# Designing a minibinder for a B30.2/SPRY domain

The binder covers a surface made mostly of loops, where exposed aromatic side chains lie among charged and polar ones. The target is a B30.2/SPRY domain-containing protein from Euacanthomorphacea, and the sequence shown may be just one domain of it.

Target sequence: MQKTGCYDCEIRNSVNGETVSCSVVSSDACELTLDPNTAYKQLVLSLCDRKVSCVEQMQSYPNHADRFEQYPQLLCRNALTGRCYWEVEWRGEVDIAVAYGRIKRNGKSVDCRFGRNNQSWSLLCSVGGYSVWHDNRETVIPLPSSPSCVSNRVAVYVDCPAGTLSFYSVYSCKLIHLHTFNSTFIEPIYAGFGFGFGFGSWLGFSVFLCEL

Starting minibinder, 69 residues: MSEIEYEMDEYFVYVWKDGELVMQMKIKKKEGDTYILKFRDKKGKKRKVEGKSKEELLERVKEVIDKLI

Every structure and outcome here comes from prediction, and none from measurement.

The starting binder meets the target mainly through its first three strands. Each step mutates the incumbent, the best design so far. Residues belong to the binder unless marked as the target's.

## Step 1: Glu7His/Leu21Pro/Val49Ile

For the Glu7His/Leu21Pro/Val49Ile variant, predicted affinity falls relative to the starting design. In strand 3, Pro21 keeps leucine's contact with target Phe197 and adds target Tyr40 and Trp202. His7 only grazes target Lys108, as glutamate did, and position 49 stays off the interface. Elsewhere, Tyr11 slips from target Glu138 and Phe12 from target Arg113. These mixed changes single out no cause, and the starting design remains the incumbent.

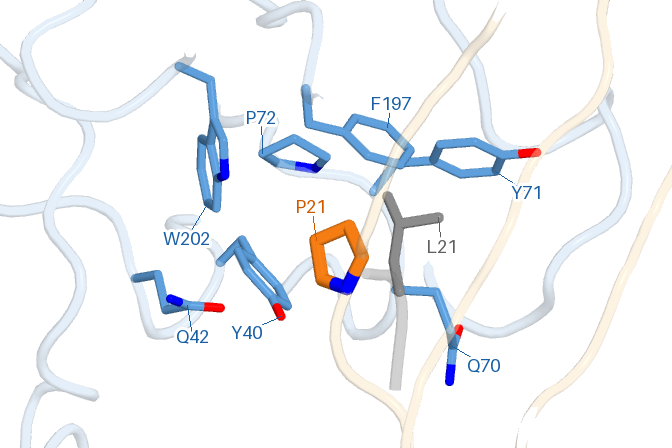
Leu21Pro, with the old side chain gray and the new one orange, among target residues in blue that include Tyr40, Phe197 and Trp202. These views use one predicted model apiece and draw its polar contacts as dashes; a bond that most other predictions lack is treated as absent in the text.

## Step 2: Tyr11Asn/Glu20Gln

With Tyr11Asn/Glu20Gln, the binder is expected to bind less strongly. The loop residue Asn11 still lies against target Trp133, and trades contact with target Glu138 for a hydrogen bond to target Asn136. In strand 3, neutral Gln20 gives up the salt bridge to target Lys41 and most of the contact with target Met58, a plausible source of the decline. The pair is dropped.

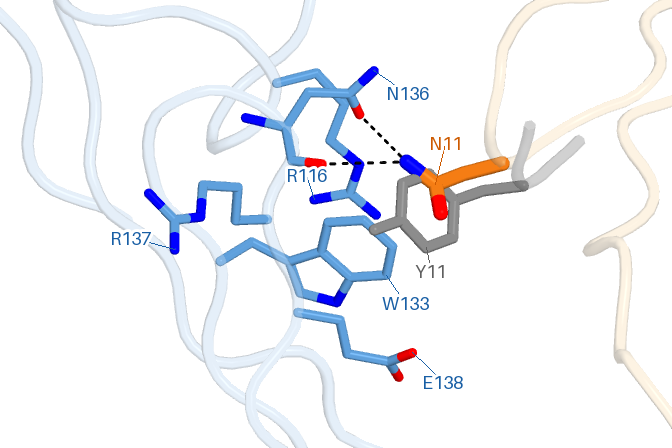
Tyr11Asn beside target Trp133, Asn136 and Glu138.

## Step 3: Trp16Phe/Lys42Arg

In the presence of Trp16Phe/Lys42Arg, modelled binding appears greatly diminished. Trp16, in strand 2, spans target Gln70, Tyr71 and Lys108, whereas the smaller phenylalanine reaches only the lysine. Loop position 42 touches target Phe199 with either side chain, so losing the broad indole ring is the likelier cause. The incumbent stands.

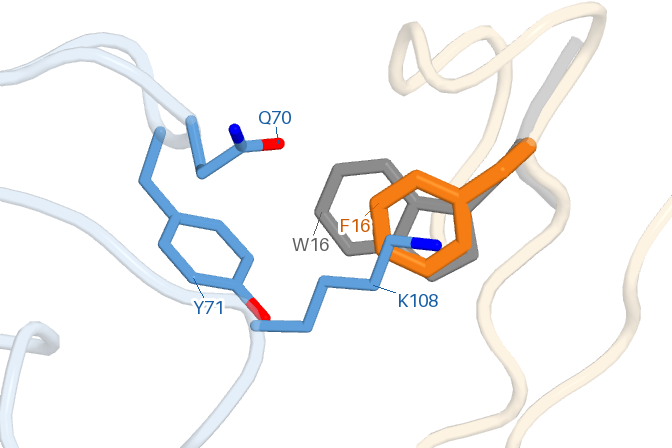
Trp16Phe with target Gln70, Tyr71 and Lys108.

## Step 4: Phe12Trp/Glu20Met/Gln24Pro

The binder is altered by Phe12Trp/Glu20Met/Gln24Pro, and its predicted grip loosens. In strand 2, Trp12 keeps phenylalanine's contacts with target Arg113, Arg116 and Trp133 and adds a hydrogen bond to target Asn136. Met20 cannot form the salt bridge to target Lys41. In strand 3, Pro24 lacks both a backbone NH and a polar side chain, and loses glutamine's hydrogen bonds to the backbone of target Phe195 and Phe197. Any of the three could contribute, and none is kept.

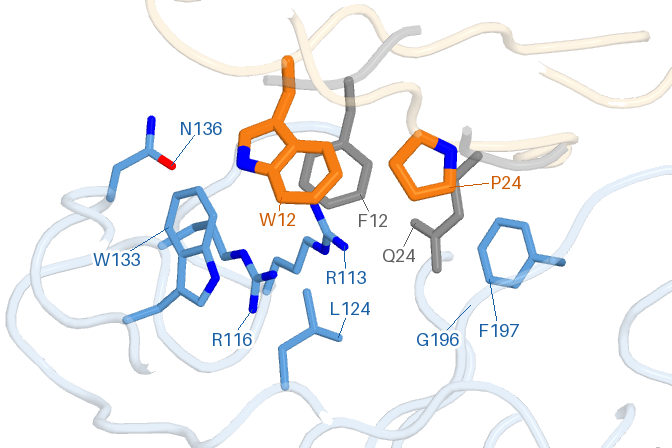
Phe12Trp and Gln24Pro near target Arg113, Arg116, Trp133 and Phe197.

## Step 5: Tyr11Asn/Gln24Ala

Following Tyr11Asn/Gln24Ala, the complex is predicted to be about equally stable. The amide of Asn11 hydrogen-bonds to both the side chain and backbone of target Asn136. Ala24 loses glutamine's hydrogen bonds and only brushes target Arg113 and Phe197. A gain at one site may offset a loss at the other, or both may matter little. The incumbent is unchanged.

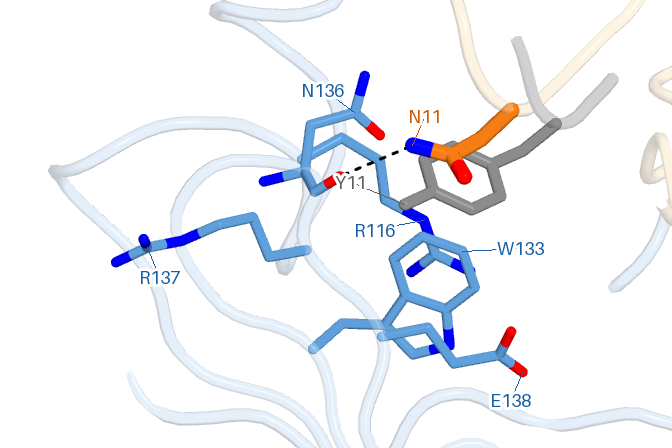
Tyr11Asn with target Arg116, Trp133 and Asn136.

## Step 6: Phe12Leu/Ile69Lys

Due to Phe12Leu/Ile69Lys, the computed interaction is severely undermined. No reliable bound arrangement emerges, leaving only the old contacts as clues. Leucine removes a ring that lay against target Arg113, Arg116 and Trp133, while lysine puts a charge where the terminal Ile69 met target Phe199. Either could be costly, and both are discarded.

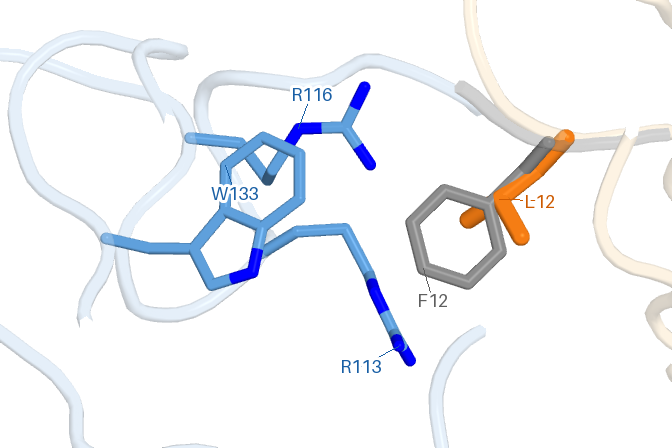
The site of Phe12Leu, with target Arg113, Arg116 and Trp133.

## Step 7: Gly19Asp/Leu21Pro

For the Gly19Asp/Leu21Pro variant, predicted affinity rises. Where the loop glycine had no lasting contact, Asp19 forms a salt bridge with target Lys108. Pro21 sets its ring against target Tyr40 as well as Phe197. The same proline was part of the weaker variant in step 1, which suggests that the new charge pair helps here, or that proline's earlier companions hurt. This variant becomes the incumbent.

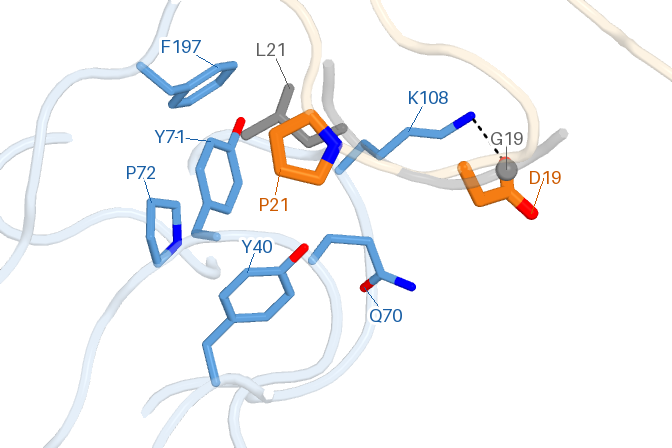
Gly19Asp and Leu21Pro near target Tyr40, Lys108 and Phe197.

## Step 8: Met23Tyr/Asp41Arg

Given Met23Tyr/Asp41Arg, the binder is expected to bind far less strongly, and it cannot be placed on the target with any certainty. Met23, in strand 3, lay against target Gly198 and Phe199, where a rigid tyrosine may not fit. Asp41, in strand 5, hardly touched the target, though reversing its charge could disturb the binder itself. Neither is kept.

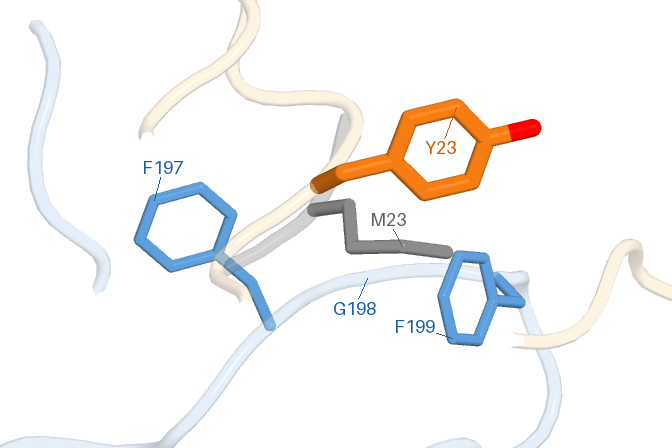
The site of Met23Tyr, with target Phe197, Gly198 and Phe199.

## Step 9: Trp16Asp/Pro21Met

In the presence of Trp16Asp/Pro21Met, predicted binding appears sharply diminished, with no dependable model of the complex. A small, charged aspartate is unlikely to replace the indole's packing against target Gln70, Tyr71, Lys108 and Phe197. That reading agrees with step 3, although removing proline from beside target Tyr40 may add to the loss. The incumbent stays.

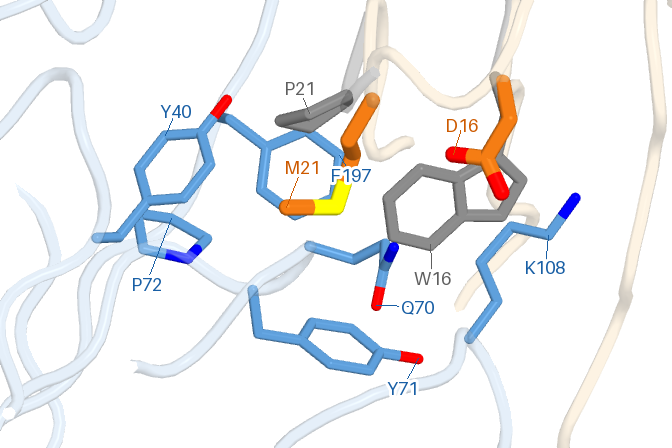
Trp16Asp and Pro21Met laid onto the earlier design's pose, near target Tyr40, Tyr71, Lys108 and Phe197.

## Step 10: Glu7His/Tyr11Asn/Met23Leu

The binder is altered by Glu7His/Tyr11Asn/Met23Leu, and its modelled grip tightens. In strand 1, His7 rests against target Lys108, which glutamate only grazed. Asn11 exchanges tyrosine's contacts with target Glu138 for hydrogen bonds to target Asn136, and Asp9 leaves target Arg116 to join it. Leu23 keeps a hydrophobic contact with target Phe199 but leaves target Gly198.

His7 and Asn11 both appeared earlier in variants that did not improve, so the gain may depend on Leu23 or on context. All three are carried forward in the new incumbent.

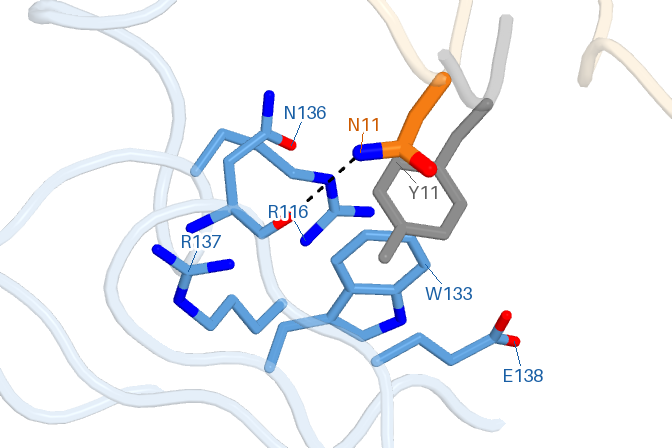
Tyr11Asn near target Trp133, Asn136, Arg137 and Glu138.

## Step 11: Phe12Trp/Phe39Leu

Following Phe12Trp/Phe39Leu, the computed complex is much less stable. Trp12 retains target Arg116 and Trp133 and adds target Leu124, while position 39, in strand 5, still meets target Phe199. However, Val22 and Lys42 lose that phenylalanine, and Pro21 loses target Trp202. The binder may sit differently, but the contacts do not readily explain so large a drop. Both mutations are rejected.

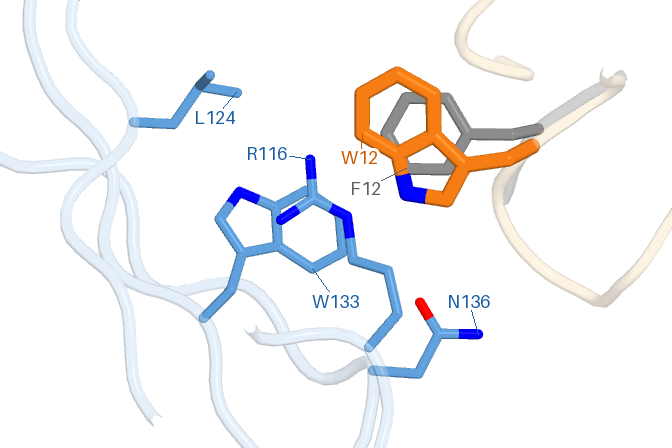
Phe12Trp with target Arg116, Leu124 and Trp133.

## Step 12: Tyr14Asp/Asp19Trp/Leu23Val

Due to Tyr14Asp/Asp19Trp/Leu23Val, the predicted interaction is badly undermined. Tyr14, in strand 2, covered target Tyr71, Val110 and Phe197, a largely nonpolar patch that aspartate scarcely reaches. Trp19 forfeits the salt bridge to target Lys108, while Val23 still contacts target Phe199. The first two changes look the most damaging, and the incumbent is retained.

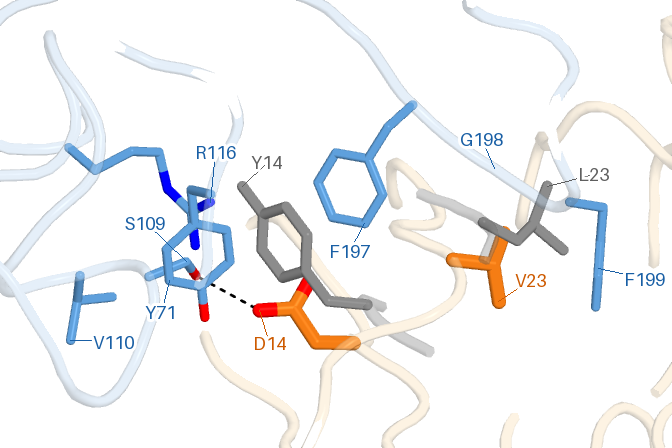
Tyr14Asp and Leu23Val near target Tyr71, Val110, Phe197 and Phe199.

## Step 13: Tyr14Val/Lys42Tyr

For the Tyr14Val/Lys42Tyr variant, computed affinity stays roughly level. Val14 keeps target Phe197 but loses target Tyr71 and Val110, and Tyr42 lies against target Phe199 as lysine did. A smaller hydrophobic residue may therefore suffice at position 14, unless Tyr42 is masking a loss. The variant is not adopted.

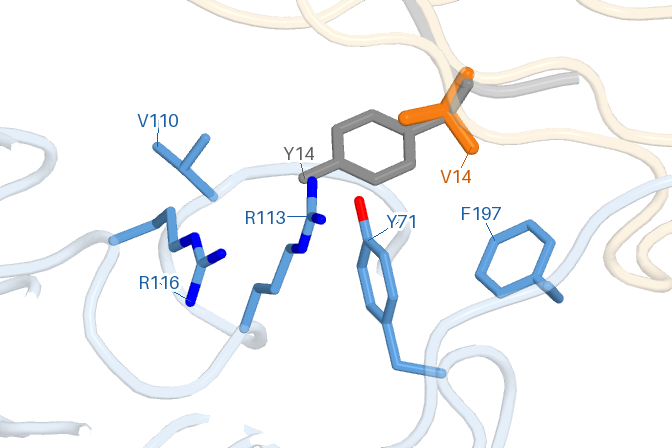
Tyr14Val with target Tyr71, Val110 and Phe197.

## Step 14: Pro21Leu/Arg47Tyr

With Pro21Leu/Arg47Tyr, the binder is expected to bind less strongly. Leu21 keeps target Phe197 but exchanges target Tyr40 and Trp202 for target Tyr71, and neighbouring Val22 loses its backbone hydrogen bond with target Phe199. Position 47, in strand 6, has no lasting target contact either way. Proline's compact ring thus seems the better fit in this setting, and the incumbent holds.

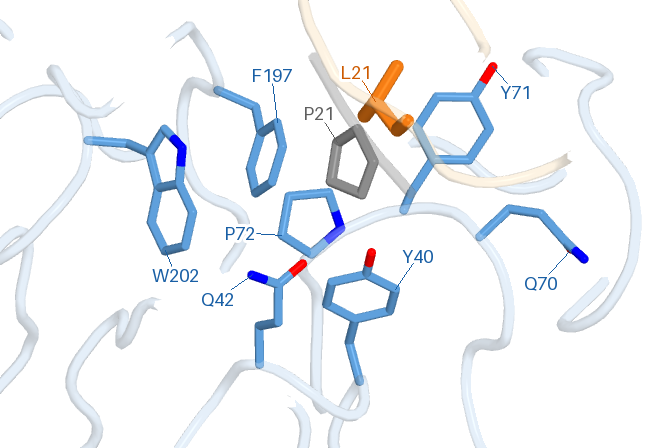
Pro21Leu among target Tyr40, Tyr71, Phe197 and Trp202.

## Step 15: Lys26Thr/Arg40Asn/Leu68Tyr

In the presence of Lys26Thr/Arg40Asn/Leu68Tyr, modelled binding appears essentially unaffected. Thr26, in strand 3, loses the salt bridge to target Glu138, but Lys28 takes it over. Asn40, in strand 5, remains marginal. In the helix, Tyr68 gains contact with target Phe199 as Ile65 loses it. These exchanges plausibly cancel, and the incumbent stays.

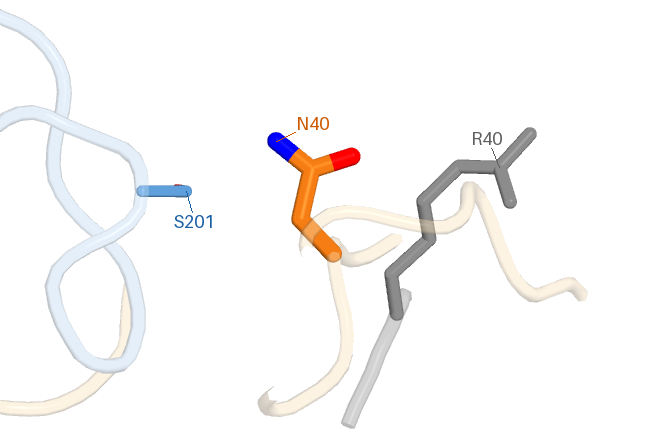
Arg40Asn beside target Ser201.

## Step 16: His7Trp/Asp19His/Arg40Val

The binder is altered by His7Trp/Asp19His/Arg40Val, and its predicted grip loosens greatly. Trp7 still rests against target Lys108 and Val40 stays peripheral, but His19 loses the salt bridge to that lysine. Contacts with target Gly196, Phe197 and Trp202 also thin out. As in step 12, losing Asp19 is a likely contributor, though it is never tested alone. The variant is dropped.

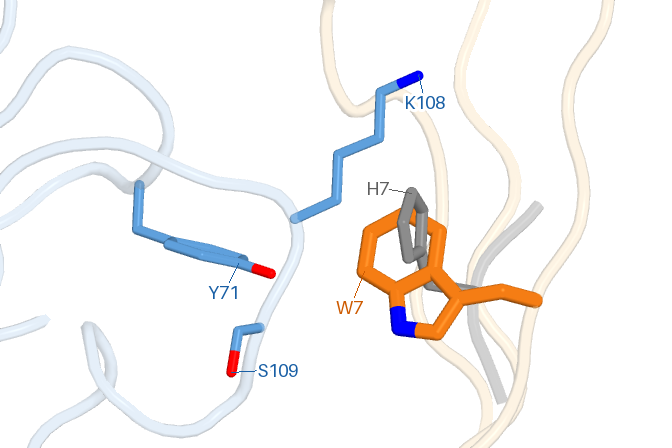
His7Trp with target Tyr71, Lys108 and Ser109.

## The best design

The best design comes from step 10. It carries Glu7His/Tyr11Asn/Gly19Asp/Leu21Pro/Met23Leu, has a confidently modelled interface, and is predicted to bind far better than the start.

Final sequence: MSEIEYHMDENFVYVWKDDEPVLQMKIKKKEGDTYILKFRDKKGKKRKVEGKSKEELLERVKEVIDKLI

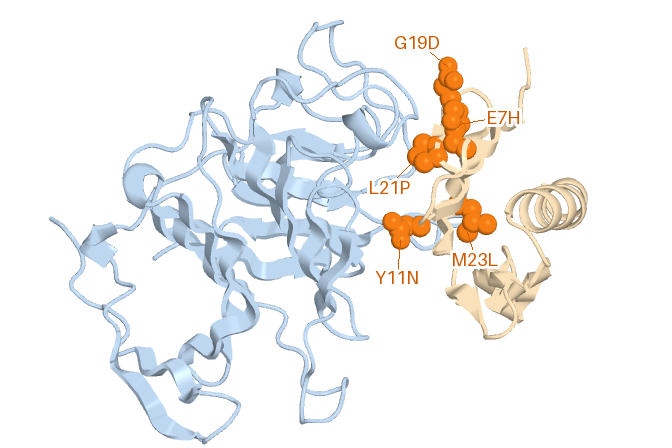
The final complex, with the target pale blue, the binder pale orange and side chains that differ from the start as orange spheres.

## What this target wants from a binder

Because mutations always come in groups, preferences at single positions are inferences. The predictions favor aromatic anchors on strand 2: Phe12 against target Arg116 and Trp133, and Trp16 across target Gln70, Tyr71, Lys108 and Phe197. Between them, position 14 appears to accept tyrosine or valine.

Along strand 3, they favor Pro21 among the target's aromatic rings and an aliphatic Leu23 against target Phe199, which Phe39 also contacts. Val22 and Gln24 pair with the target's backbone. In the loops, they favor an acidic residue at 19 for target Lys108 and, in the final combination, a small amide at 11 for target Asn136. Positions 26, 40 and 68 seem more tolerant.

The predictions disfavor variants that shrink Trp16, swap Phe12 for leucine or tryptophan, remove the negative charge at 19 or 20, or place aspartate at 14, tyrosine at 23 or proline at 24.